Client: My target is the bacterial heat shock protein HspQ: MQQSRAKFGIGQLVRHKLFHYRGVVVDADPVFQGSPEWYEQMAQSQPPKDRPWYHVLVDNADYQTYVAERNLDLDTSGEPINHPAVELLFDDLHEGVYRRQGSIN

My starting nanobody is: EVQLVESGGGLVKPGGSLRLSCAASGFILSNGWLFWFRQAPGKEREFVSAILNGDRIEYADSVKGRFTISRDNAKNSLYLQMNSLRAEDTAVYYCVTLIYRRKEFYEYWGQGTLVTVSS

Predicted starting complex, target first:
Amino acid sequence: MQQSRAKFGIGQLVRHKLFHYRGVVVDADPVFQGSPEWYEQMAQSQPPKDRPWYHVLVDNADYQTYVAERNLDLDTSGEPINHPAVELLFDDLHEGVYRRQGSIN
Amino acid sequence: EVQLVESGGGLVKPGGSLRLSCAASGFILSNGWLFWFRQAPGKEREFVSAILNGDRIEYADSVKGRFTISRDNAKNSLYLQMNSLRAEDTAVYYCVTLIYRRKEFYEYWGQGTLVTVSS
Repeated sequence: MQQSRAKFGIGQLVRHKLFHYRGVVVDADPVFQGSPEWYEQMAQSQPPKDRPWYHVLVDNADYQTYVAERNLDLDTSGEPINHPAVELLFDDLHEGVYRRQGSIN
Repeated sequence: EVQLVESGGGLVKPGGSLRLSCAASGFILSNGWLFWFRQAPGKEREFVSAILNGDRIEYADSVKGRFTISRDNAKNSLYLQMNSLRAEDTAVYYCVTLIYRRKEFYEYWGQGTLVTVSS
């Protein structure tokens, strides 16, 4: 499965290494799939395009970000993510990981 | 169109203070996430402080209790008050904003202002 290459999974709490915001991973791409124009705006950080990139619901916001693996750490706080989509996508937070809604057994 | 211009850097003795300013144009500063970063010679850029969404303030452990981030919305400006300066605070300091628009975050960086802490 592609997950053996990706450092983070869906439901994982993460923190941005550079900008220190928290979030929860909702999807991952094996390589960068954003627009070239958006990436040029990111030129100051220049994260690698040939490594995984993650879709992250941002704590205390109603939007999400698209973040290179290099720029993420695990968030070990155990604190919930305050985002309106969390209740739509996830059940409970357990040991730093949200379970996806509709998970069986 | 978005521009950030830092000022207030200079030479200061250990234990001294400086106040950095960042004048923003091309956006309303209260609409963005606001940061100070620094880069010491030969090192990678490092987080110093932020005002995040919901007015959450964050500091790097190395500066907590010594540095204070603030903003003045009327002047569209961000500030960093630096007290009890140490030699290891020597760096170029950058003002940075993240602006969410068109469903993406955009990074804008200033050109930086040099702070030198030396006897």

Which site are we discussing?

Consultant: With each chain numbered sequentially, it includes the target's loop residues Leu18, Phe19, Asn60 and Tyr63, strand residues Tyr21, Val58 and Thr65, and helical Trp38, Gln41 and Met42. All structures and binding effects here are computed, not measured.

Client: What does R56T/Y100H/Y108V do to the nanobody?

Consultant: It is predicted to weaken binding. CDR2 loses a positive charge and CDR3 two tyrosines, but neither this mutant nor the start can be placed reliably on HspQ, so contacts offer no explanation.

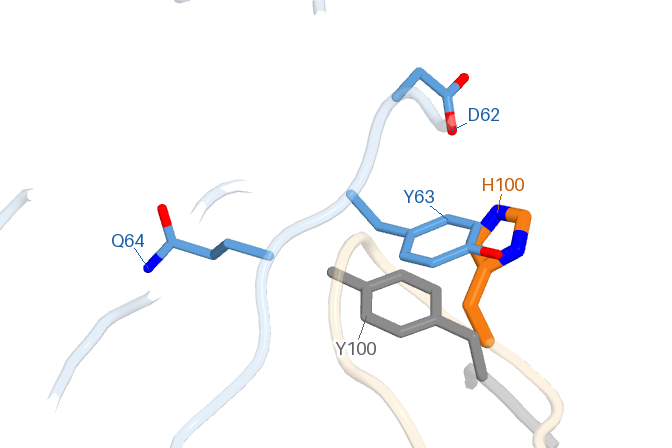
Y100H near target Asp62, Tyr63 and Gln64, with the old side chain gray, the new orange and target residues blue. These views use one predicted model apiece and draw its polar contacts as dashes; a bond that most other predictions lack is treated as absent in the text.

Client: And Y106F?

Consultant: It comes out behind in the prediction. This CDR3 ring loses only its hydroxyl, and the binding mode stays uncertain.

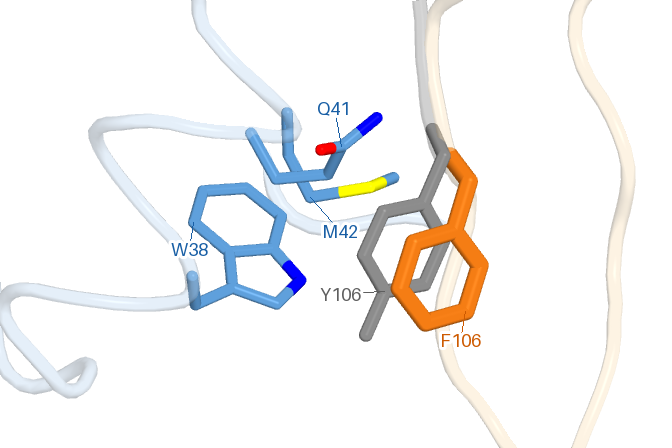
Y106F with target Trp38, Gln41 and Met42.

Client: How about E104L/F105L/E107V?

Consultant: That is expected to hurt. Two acids and an aromatic in CDR3 become aliphatic, without yielding a trustworthy complex.

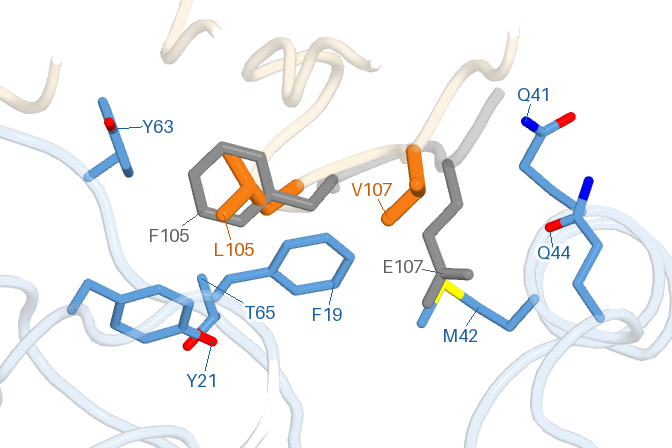
F105L and E107V with target Phe19, Tyr21, Met42 and Tyr63.

Client: W33L/N53V/E107L?

Consultant: This mutant is expected to be a weaker binder. Each CDR receives a branched hydrophobic side chain, and placement remains unresolved.

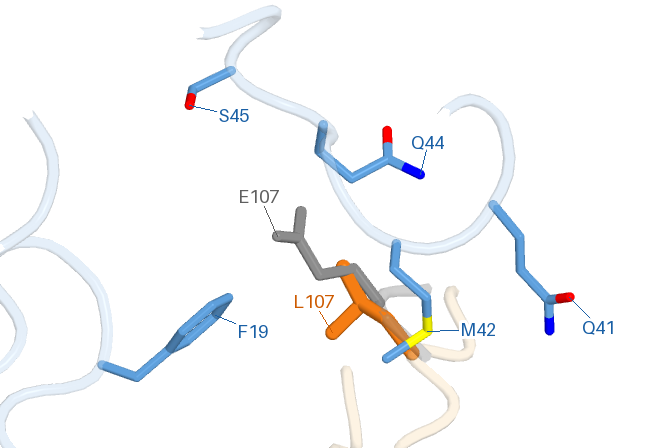
E107L with target Phe19, Gln41 and Met42.

Client: What about W33V/L98V/Y100R?

Consultant: It is predicted to be deleterious. Two hydrophobic side chains shrink and CDR3 gains a positive charge, with no dependable contacts to interpret.

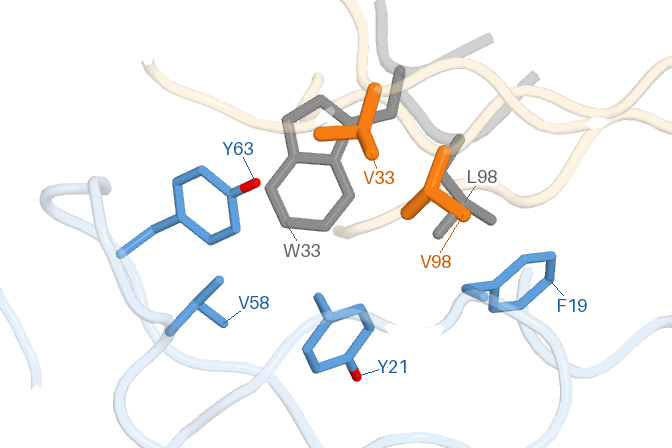
W33V and L98V with target Phe19, Tyr21, Val58 and Tyr63.

Client: L52K/Y108W?

Consultant: The pair is expected to hurt. A lysine in CDR2 and a larger ring in CDR3 leave the nanobody's orientation in doubt.

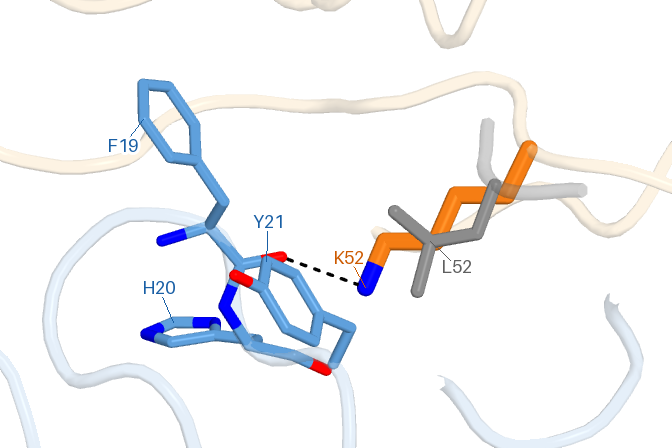
L52K with target Phe19, His20 and Tyr21.

Client: And E107A by itself?

Consultant: It is predicted to weaken binding, again without a reliable structure. Every mutant replacing the binder's Glu107 has fallen behind, though only this one isolates the position. The start remains the parent sequence.

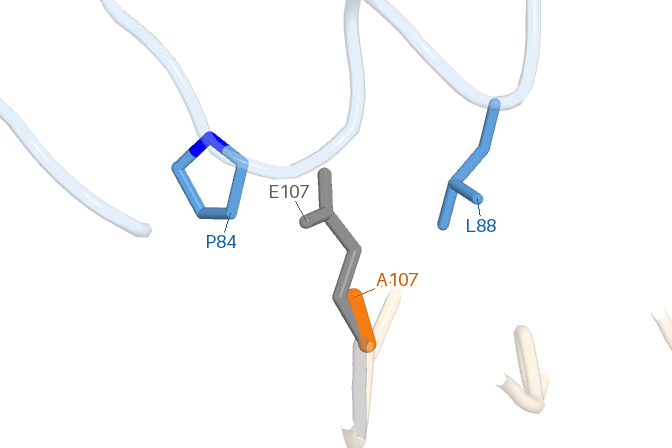
E107A with target Pro84 and Leu88, the old binder overlaid on the new pose.

Client: What does Y106W do?

Consultant: It is predicted to strengthen binding and becomes the parent sequence. The complex is now well defined, with the binder's Trp106 resting against target Glu37, Trp38 and Gln41. Since phenylalanine falls behind here, aromatic character alone seems insufficient; the broader indole probably covers this helical surface better than either single ring.

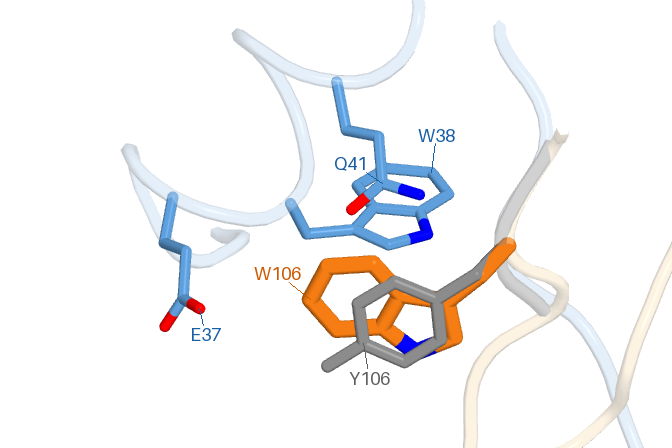
Y106W with target Glu37, Trp38 and Gln41.

Client: Next, L29V/N31R/L52A?

Consultant: This comes out ahead in the prediction, and all three swaps carry forward. CDR1 positions 29 and 31 make no lasting target contact before or after. In CDR2, Leu52 grazes target Phe19 and His20, whereas Ala52 stands clear, and the binder's Glu58 now lies against His20. The smaller residue may let neighbours settle closer, but no swap can be credited individually.

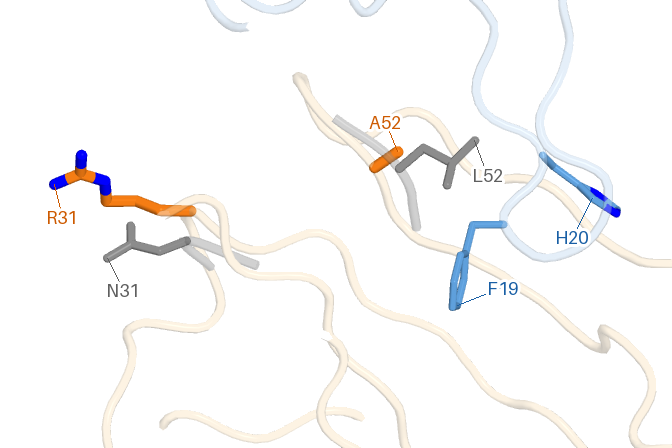
L52A and N31R with target Phe19 and His20.

Client: How does N53P/R56K/E104P fare?

Consultant: It is expected to be a much weaker binder, and its placement becomes unreliable. In the parent sequence, Asn53 hydrogen-bonds to the backbone of target Asn60, Glu104 leans on target Trp38, and Arg56 has no stable partner. Proline cannot donate hydrogen bonds and restricts the backbone, so either loop could be distorted.

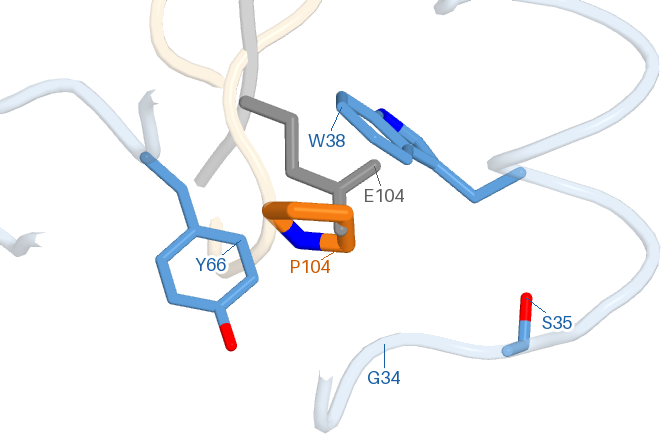
E104P with target Ser35, Trp38 and Tyr66.

Client: And Y100R/F105V?

Consultant: That is predicted to weaken binding greatly. In CDR3, Arg100 still touches target Tyr63 but lacks Tyr100's hydrogen bond to the target's Gln64 backbone. Val105 keeps Phe105's backbone hydrogen bond to target Trp38 and its contacts with Tyr63 and Thr65, yet no longer reaches Tyr21. In this background, those losses may outweigh a new contact between binder Arg56 and target Asn60.

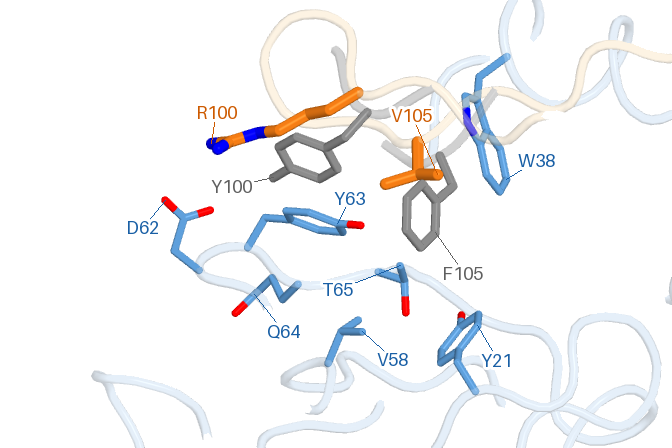
F105V and Y100R with target Tyr21, Trp38, Tyr63 and Gln64.

Client: What about W33Y/G54S/R56K?

Consultant: It comes out behind in the prediction. In CDR1, Tyr33 sits against target Tyr21 and Val58 as Trp33 does, but loses the hydrogen bond to Tyr63. Binder positions 54 and 56, previously unengaged, now meet target Asn60, with Ser54 forming hydrogen bonds. The binder's Asn53 gains contact with target Ala61 but loses its bond to the Asn60 backbone, while binder Glu58 releases target His20. These mixed changes do not identify a culprit.

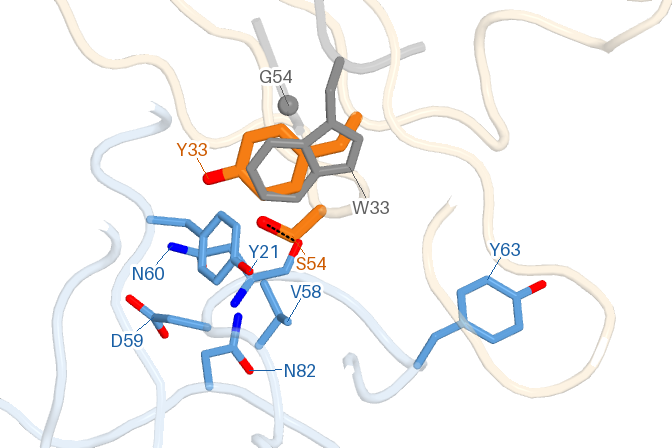
W33Y and G54S with target Tyr21, Val58, Asn60 and Tyr63.

Client: And W33Y alone?

Consultant: It is predicted to be deleterious, so the parent sequence stands. Tyr33 only brushes target Tyr21, giving up tryptophan's contact with Val58 and hydrogen bond to Tyr63. The smaller ring apparently fills this spot less well here, which could also account for the preceding mutant.

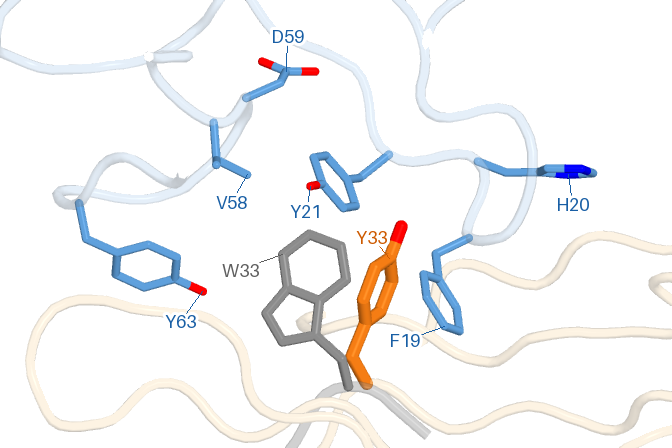
W33Y with target Tyr21, Val58 and Tyr63.

Client: What happens with W33Y/Y100R/F105V?

Consultant: Together they are predicted to be beneficial, although W33Y and Y100R/F105V each set back this same parent sequence. All three carry forward. The binder's Tyr33 meets target Tyr21 and Val58, Arg100 meets Tyr63, and Val105 holds Tyr63 and Thr65 while its backbone bonds to Trp38. The old hydrogen bonds from positions 33 and 100 are gone, as is one from the binder's Glu107 backbone to target Gln41.

In exchange, binder Phe47 reaches target Phe19, binder Arg56 touches target Asn60, and Asn53's bond to Asn60 becomes backbone-to-backbone. Perhaps shrinking both aromatics beside target Tyr21 lets the nanobody reseat itself, though the contacts do not fully explain the reversal.

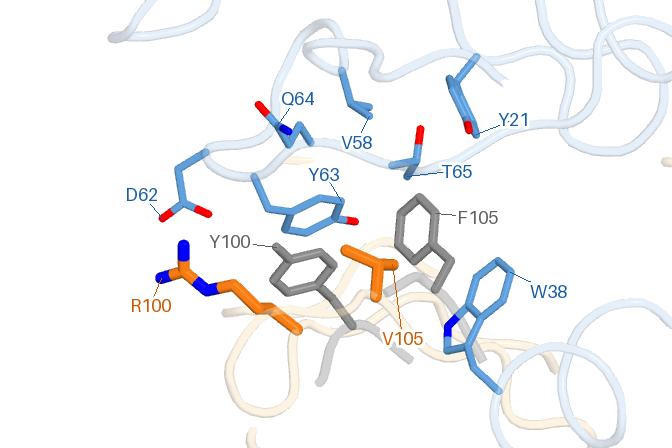
F105V and Y100R with target Tyr21, Val58, Tyr63 and Thr65.

Client: How about G54S/R56K?

Consultant: The pair is expected to help and joins the parent sequence. Where Gly54 has no steady partner, Ser54 nestles against target Asn60 and hydrogen-bonds to its backbone and side chain. Lys56 touches Asn60 as arginine does. The binder's Asn53 shifts its packing from Asn60 to target Ala61 and Tyr63, hydrogen-bonding to the latter, while binder Phe47 and Arg100 leave target Phe19 and Tyr63, respectively. The richer polar network plausibly outweighs those losses, but neither swap is isolated.

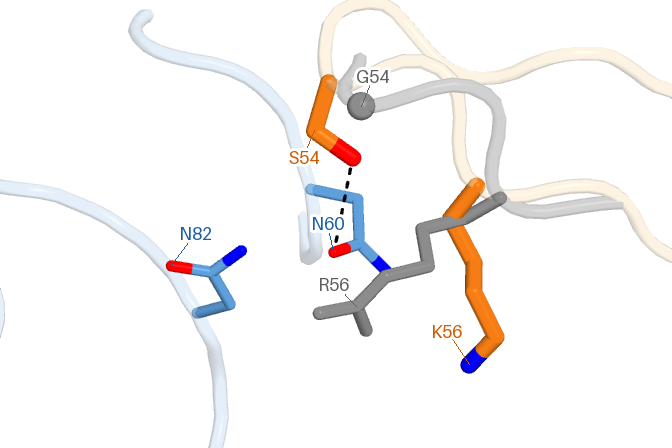
G54S and R56K with target Asn60 and Asn82.

Client: And I99V/E104P?

Consultant: It comes out far behind in the prediction. Binder position 99 has no persistent target contact either way. Pro104 keeps glutamate's contact with target Trp38 and adds Tyr66. Binder Arg100 gains a salt bridge to target Asp62 and touches Tyr63, and binder Lys103 meets target Gln64. These gains do not explain the drop. Both mutants containing Pro104 fare very poorly, hinting at CDR3 strain, but each carries other swaps.

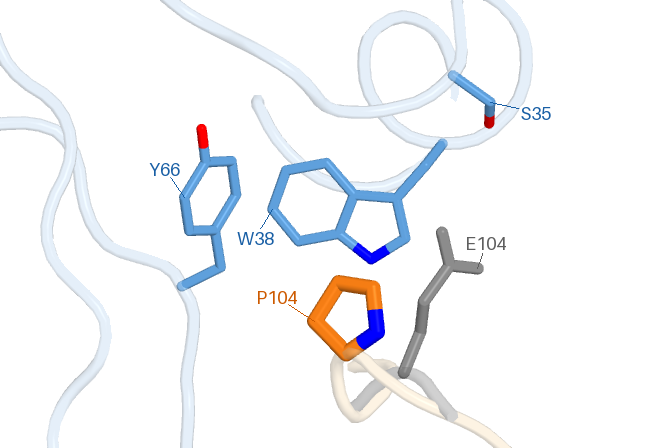
E104P with target Ser35, Trp38 and Tyr66.

Client: Which design is best overall?

Consultant: The one carrying L29V/N31R/W33Y/L52A/G54S/R56K/Y100R/F105V/Y106W. It has a confidently modelled interface and is expected to be a far stronger binder than the start: EVQLVESGGGLVKPGGSLRLSCAASGFIVSRGYLFWFRQAPGKEREFVSAIANSDKIEYADSVKGRFTISRDNAKNSLYLQMNSLRAEDTAVYYCVTLIRRRKEVWEYWGQGTLVTVSS

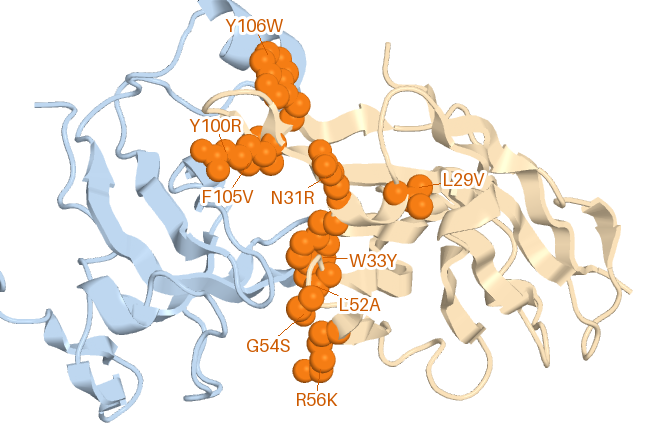
The whole final complex, with HspQ pale blue, the nanobody pale orange and side chains that differ from the start as orange spheres.

Client: So what does HspQ want from a binder?

Consultant: The predictions favor a large aromatic at position 106, where tryptophan covers target Trp38, Gln41 and Met42. They place hydrophobic binder residues Phe35, Phe37, Leu98 and Trp109 around target Phe19, with Glu107 alongside. In CDR2, they favor compact hydrogen-bonding residues, Asn53 and Ser54, pairing with the backbone of target Asn60, flanked by a small Ala52 and by Lys56. The binder's acidic Glu58 forms a salt bridge with target Arg15.

Against target Tyr21, Val58, Tyr63 and Thr65, the predictions favor Tyr33, Arg100 and Val105 as a set, so swaps that hurt separately can deserve another look together. They argue against splitting that set, against a smaller ring at 106 and, more tentatively, against replacing Glu107 or putting proline at 53 or 104.